Side-chain replacements in an antibody Fv directed at ribonuclease VapC

An acidic helical surface poses a problem for a binder: carboxylates must give up water on binding, and the small or nonpolar residues among them need a close-fitting cover. The surface considered here belongs to ribonuclease VapC from Actinomycetota, and the binder is an antibody Fv. All structures and binding changes come from computational assessment of modelled complexes, not from measurement.

Target sequence: MLVVDASALVELLLGLPRAEAVAAELRSAGPGLHAPDLLDVEVVSALWRREAAGLVTGARCEEGLEDLDDLSLARHSSRVLARRAWRLRDNFTPYDGVYVALAEALDCPLLTTDKPLGRAIQTHTSVRAQTL

Starting Fv: VH: DVQLQESGPSLVKPSQTLSLTCSVTGDSVTSSYWSWIRKFPGNRLEYMGYVSDSGSTRYNPSLKSRISITRDTSKNQYYLDLNSVTTEDTATYYCANYALRYWGQGTLVTVSA VL: DIVLTQSPATLSVTPGNSVSLSCRASQSVSVRFHWYQQKSHESPRLLIKALLNQISGIPSRFSGSGSGTDFTLSINSVETEDFGMYFCQQSLEDIKTFGGGTKLEIK

Structure prediction before any mutation:
Amino acid sequence: MLVVDASALVELLLGLPRAEAVAAELRSAGPGLHAPDLLDVEVVSALWRREAAGLVTGARCEEGLEDLDDLSLARHSSRVLARRAWRLRDNFTPYDGVYVALAEALDCPLLTTDKPLGRAIQTHTSVRAQTL
Amino acid sequence: DVQLQESGPSLVKPSQTLSLTCSVTGDSVTSSYWSWIRKFPGNRLEYMGYVSDSGSTRYNPSLKSRISITRDTSKNQYYLDLNSVTTEDTATYYCANYALRYWGQGTLVTVSA
Amino acid sequence: DIVLTQSPATLSVTPGNSVSLSCRASQSVSVRFHWYQQKSHESPRLLIKALLNQISGIPSRFSGSGSGTDFTLSINSVETEDFGMYFCQQSLEDIKTFGGGTKLEIK
């Protein structure tokens, strides 16, 4: 099982430099991919910002959203994660905290391309961060 | 679920315009990007172009001066027009979404005198 | 322009045996790469997206590997319904391109 954050998925969906590494980690994890339902908003926000900046085309974003729909990824309600994310607030934003809370609850690693997040997880929790 | 259906003539004379319709159900033509693809005799596939959710288009450079893709949002349809056809345009024509997940059944168009 | 070269052009196989189909891109496409099956009188069917671990509804005997320029479709224990054409496709560019196809036929 593997929890995947938005930073990793955006790399994959847009074909950014770390896309091949993310794909390899997802393939290695098999069918057990998980994220908070916040993930979808974060991906859409990242696509929107990059298209507005001229960094990706609308066509790439269109395909990326369809790839996200095709990805076998279980969503978990942020509602059930919120209280644990609150208790993590000394070291994590609530946005990051729901991912950490999910990884704790599932007792599995968290995949990220966000190096500060990876360090914070390693320093403050027993969750294994896989940082690319 | 998204369903796509091509319709139009099966026979077109050289120098005429090939005109096809794709009827979309299960989604709106304004909610996605929509494509035309063709398969020649001998099994070669060619991506022809797309119309975006806003109505902008992009075409394969090999067809740029001859191709037009349009849509009618009130009928939930989009269209292919291919001008000045020759026998080399004989192919099975498919409509599909941009990511090529959902395909129509295809329609064979023969260009012959 | 990204050219996809498929090999072999034709592959004859006895049902129950396993096969591999190759596709090579003229430049890296990262994981923006797909495999399609097309049986006689049918539309192309998406089998594999290189960026995904599996697509719902596709038999597990189909698997894809590779990234960048070299991609392989593997079919473990070919079944009679698997015969037909197989195409690779790149989606790195907005105008997609396809390989020339591999015909999988009964031996």

Numbering is sequential along each chain rather than by an antibody scheme. Binder residues carry the label VH or VL, and unlabelled residues belong to the target. Each mutant is built on, and compared with, the running best, initially the starting Fv.

The first mutant carries VH S54R, in CDR-H2, where the serine makes no steady contact with the target. With this replacement, binding is expected to stay about level with the running best. The arginine finds no lasting partner either, so its charge probably lies too far from the acidic surface to matter. It is not retained.

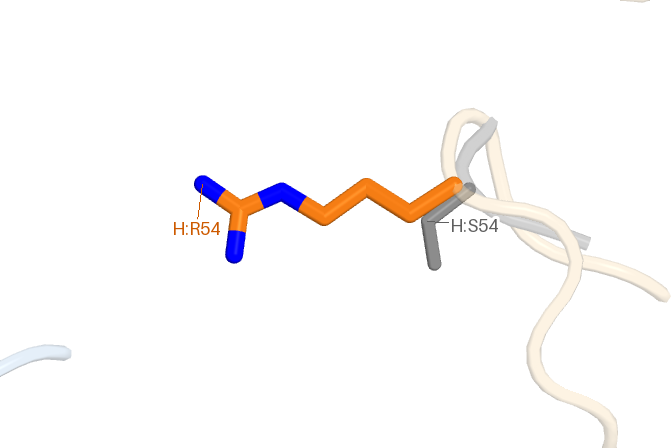
VH S54R, with no target residue near enough to draw; close-ups show old side chains in gray, new ones in orange and target residues in blue. Each close-up shows one of several predicted models, with close polar atoms joined by dashes; the description keeps to bonds found in a majority of the models.

VH Y33K and VH Y50K are made together. In CDR-H1, VH Y33 lies against G58, A59 and E62 and hydrogen-bonds to E62 through its backbone, while VH Y50 in CDR-H2 rests on A59. The mutant may well bind far less tightly than the running best, according to the prediction. No reliable bound arrangement emerges, so new contacts cannot be assigned. Flexible, charged lysines are plausibly poor covers for glycine and alanine, although the two effects cannot be separated. Both tyrosines stay.

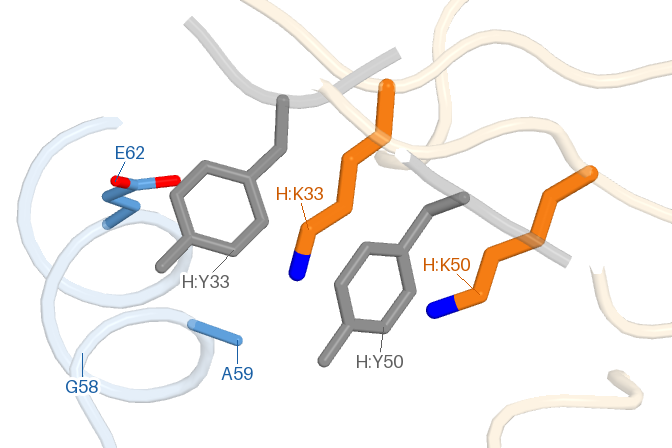
VH Y33K and VH Y50K with target G58, A59 and E62.

Another pair combines VH Y98K with VL L51A. The CDR-H3 tyrosine spans A59, E62 and E63, and the CDR-L2 leucine touches L12 and D67. With both applied, predicted binding is greatly reduced. The lysine forms a salt bridge with E63 but leaves A59 and E62, the alanine only grazes R27, and VL D94 comes close to the like-charged E63. One new ion pair apparently cannot repay the packing lost at two sites, and the pair is dropped.

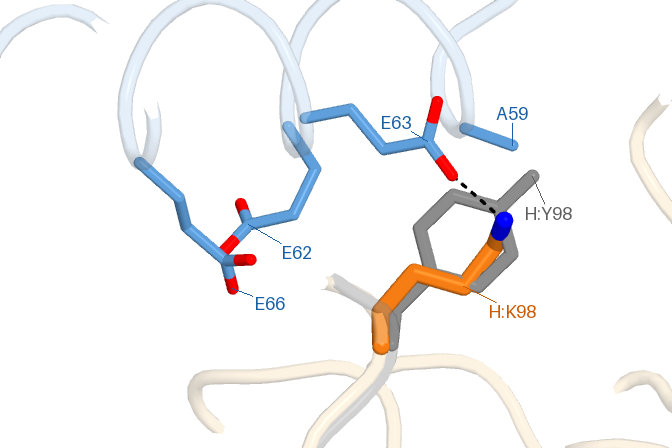
VH Y98K with target A59, E62, E63 and E66.

VH R101K alters a CDR-H3 arginine that forms a salt bridge with D70. One would expect this mutant, compared with the running best, to bind more tightly. The lysine pairs with both E66 and D70, while VH N97 gives up its hydrogen bond to E66. These carboxylates lie one helical turn apart, and a compact ammonium group may fit between them better than a guanidinium does. The mutant becomes the running best.

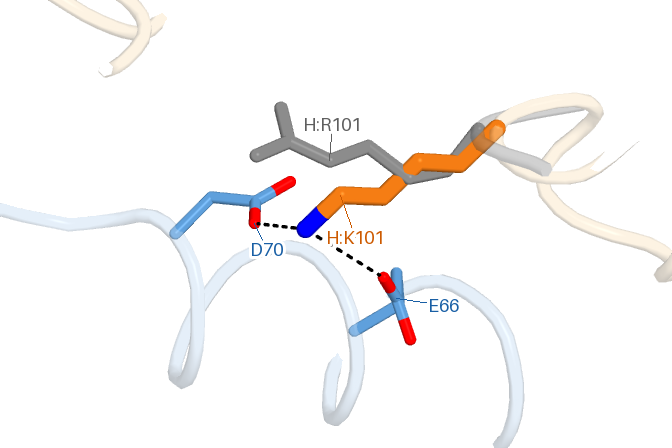
VH R101K with target E66 and D70.

VL S91G removes a CDR-L3 hydroxyl that hydrogen-bonds to E63. After this replacement, the modelled Fv likely binds more loosely. The glycine offers only a backbone hydrogen bond to R60, and VH Y33 and VH Y98 each lose a contact with E62. The serine may both satisfy E63 and steady the neighbouring loops, and it is kept.

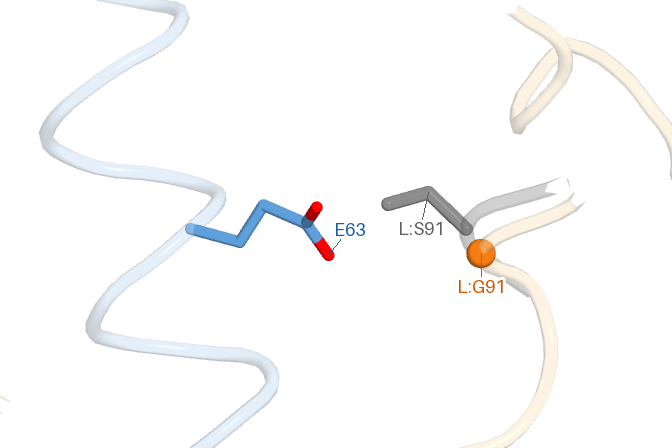
VL S91G with target E63.

VL L92I changes the adjacent residue, whose backbone hydrogen-bonds to R60. This reads as a non-event for predicted binding. The isoleucine keeps the same bond, as suits a contact made by the main chain, although VL L52 loses a backbone bond to R27. The leucine remains.

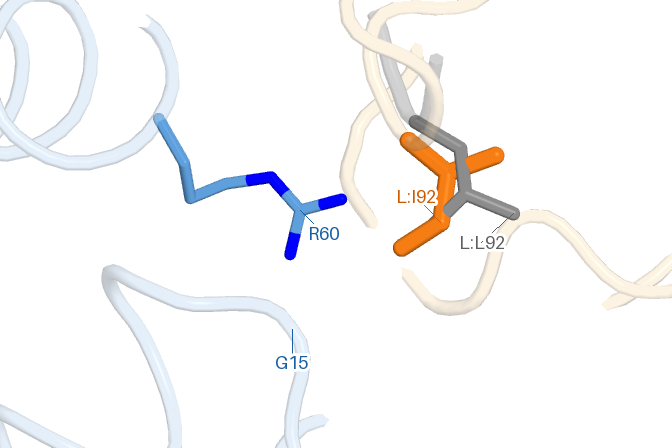
VL L92I with target G15 and R60.

VH S32R is combined with VL I55M. The CDR-H1 serine hydrogen-bonds to E62, and the CDR-L2 isoleucine has no steady target contact. With both in place, binding is expected to increase relative to the running best. The arginine forms a salt bridge with E66, and the methionine settles against D70, perhaps because its unbranched chain reaches farther. This comparison alone credits neither replacement, and both enter the running best.

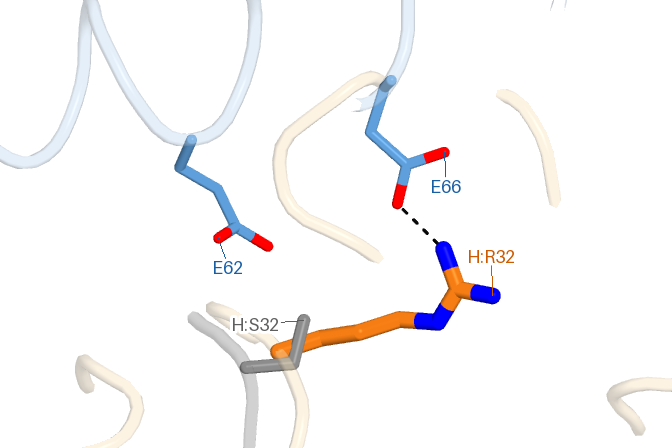
VH S32R with target E62 and E66.

VH R32S then restores the serine in place of the arginine paired with E66, leaving VL M55 intact. Taken alone, this mutant is predicted to bind about as tightly as the running best. The hydrogen bond to E62 returns, and VL V31 gains contact with A23. Either polar contact seems adequate here, which points to the methionine as the likelier source of the preceding gain. The running best keeps the arginine.

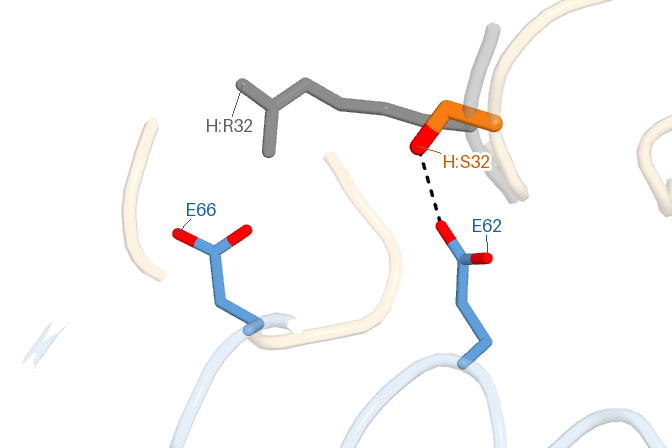
VH R32S with target E62 and E66.

VL S30Y and VL S91E replace a CDR-L1 serine that just brushes A19 and E20 and the serine that bonds to E63 and, through its backbone, R60. With these applied, computed binding is reduced. The tyrosine lies against E20, but the glutamate sits near E63 and D67, and contacts from VH Y50 to A59 and from VL D94 to T57 disappear. Repulsion between carboxylates is a likely cause, though the tyrosine's share is unknown. Neither is carried forward.

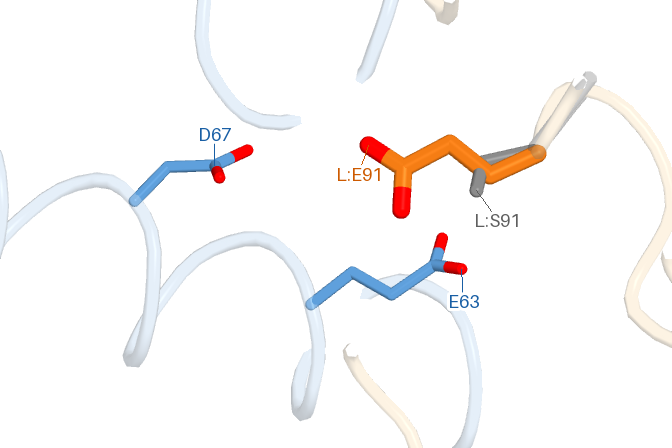
VL S91E with target E63 and D67.

VL M55R accompanies VL K96H. The methionine rests on D70, and the CDR-L3 lysine forms a salt bridge with E63. One would expect this mutant to bind more weakly than the running best. The arginine hardly reaches D70 despite its complementary charge, and the mostly neutral histidine makes no steady contact. VL K49 also loses its bridge to D70, and VL L51 leaves L12. Weaker pairing with the acidic helix may explain the result, but either replacement could be responsible, and both are discarded.

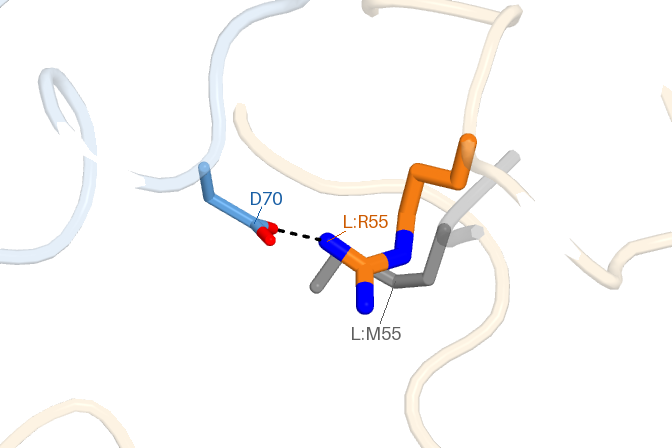
VL M55R with target D70.

VH Y98F is paired with VH K101G. The tyrosine covers A59, E62 and E63, and the lysine, in the current running best, pairs only with D70. After these replacements, the Fv is predicted to bind more loosely. The phenylalanine preserves the ring's packing, whereas the glycine loses hold of the target, and VH Y50 and VL D94 release A59 and T57, respectively. The missing salt bridge is the more obvious suspect, though a role for the tyrosine hydroxyl is not excluded. The running best is unchanged.

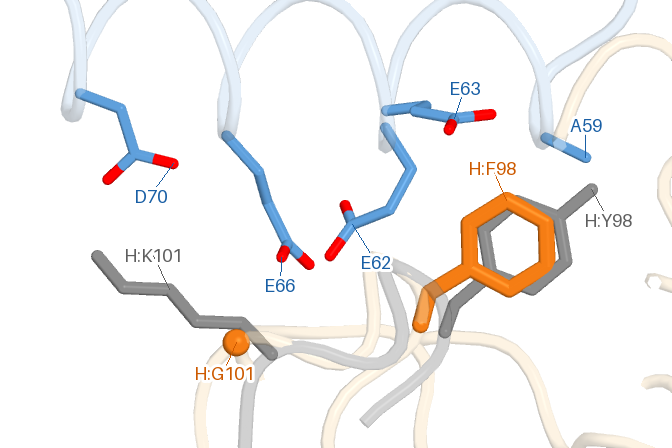
VH Y98F and VH K101G with target A59, E62, E63, E66 and D70.

VL S28R lengthens a CDR-L1 residue that makes only glancing contact with E20. In the model, this is roughly neutral for binding. The arginine forms a salt bridge with E20, but VL S67 loses its hydrogen bond to that residue, so one partner may simply displace another. The replacement is not adopted.

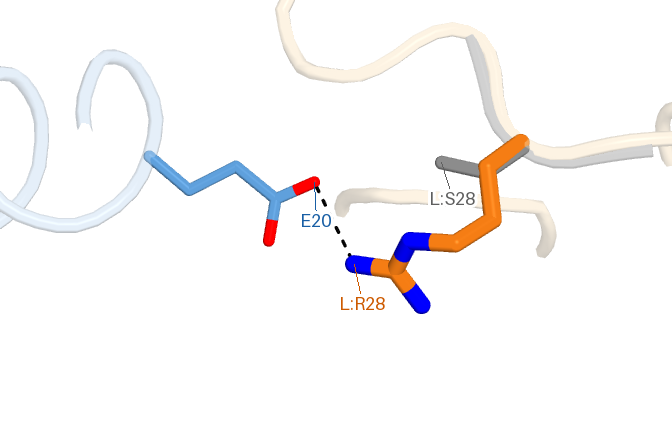
VL S28R with target E20.

VL V31T and VL R32Q alter neighbours in CDR-L1. The valine touches E20, and the arginine bridges to E63 and D67 while lying against the like-charged R60. With both replaced, binding is expected to decrease relative to the running best. The threonine contacts L12, A19 and E20, and the glutamine hydrogen-bonds to R60 and the L13 backbone. However, the arginine's salt bridges vanish, and VL K49 trades D70 for E63. The new neutral contacts probably fail to compensate, although neither replacement is isolated. Both are set aside.

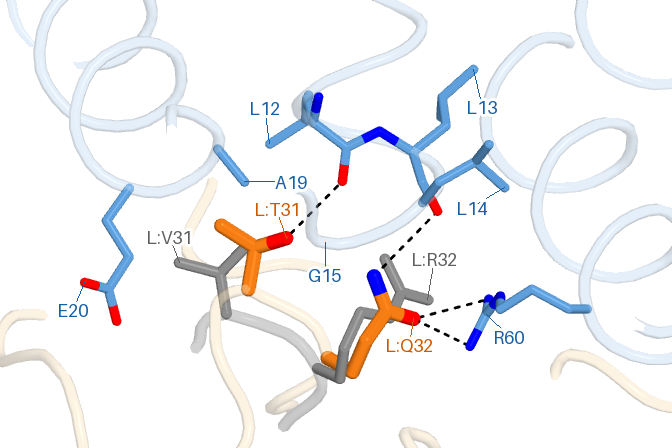
VL V31T and VL R32Q with target L12, L13, A19, E20 and R60.

VH Y33N replaces the ring that covers G58, A59 and E62 and hydrogen-bonds to the G58 backbone. Taken alone, this mutant is predicted to bind far less tightly than the running best. The asparagine still touches A59 and adds a side-chain hydrogen bond to E62, but G58 is released, and VH Y98 and VL D94 lose packing. Together with the earlier lysine pair, this suggests that the position needs a broad ring more than another polar group. The tyrosine is kept.

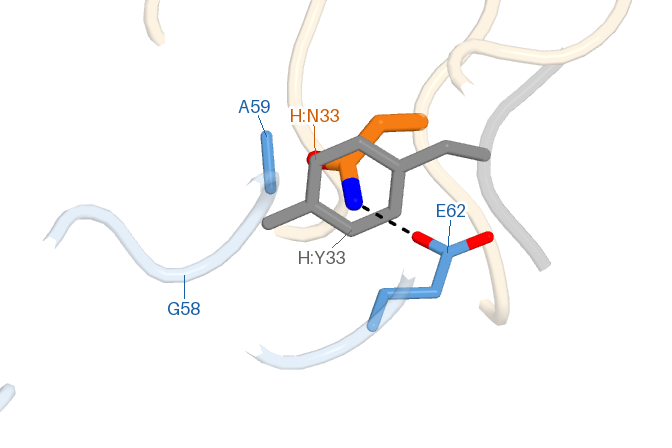
VH Y33N with target G58, A59 and E62.

The best design overall carries VH S32R, VH R101K and VL I55M. Its interface is modelled with confidence, and it is predicted to bind better than the starting Fv.

Final Fv: VH: DVQLQESGPSLVKPSQTLSLTCSVTGDSVTSRYWSWIRKFPGNRLEYMGYVSDSGSTRYNPSLKSRISITRDTSKNQYYLDLNSVTTEDTATYYCANYALKYWGQGTLVTVSA VL: DIVLTQSPATLSVTPGNSVSLSCRASQSVSVRFHWYQQKSHESPRLLIKALLNQMSGIPSRFSGSGSGTDFTLSINSVETEDFGMYFCQQSLEDIKTFGGGTKLEIK

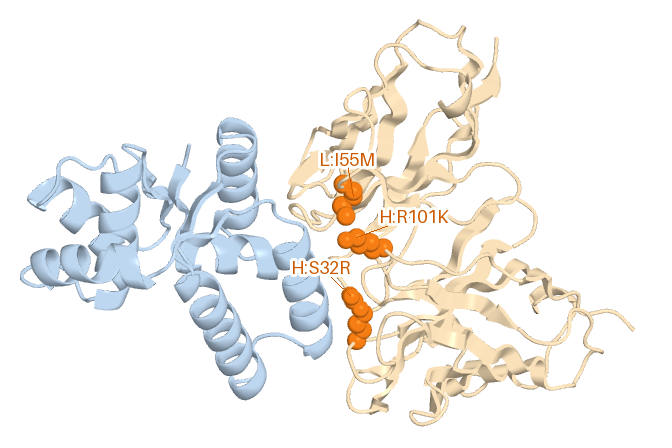
The final complex, with the target in pale blue, the binder in pale orange and side chains that differ from the start as orange spheres.

For this target, the predictions favor aromatic cover over G58, A59 and E62, most clearly from tyrosine at VH 33 and probably also from rings at VH 50 and VH 98. Along E63, E66, D67 and D70 they favor well-placed positive charge: lysine at VH 101 and, on less direct evidence, VL R32, VL K49 and VL K96. A small hydroxyl at VL 91 suits E63, while methionine at VL 55 and leucine at VL 51 appear to supply useful packing. VH 32 accepts serine or arginine, VL 92 accepts leucine or isoleucine, and arginine at VH 54 or VL 28 adds little. The changes to avoid are exchanging rings for lysine or a small amide, removing cations that pair with the acidic helix, and placing a carboxylate beside E63 and D67.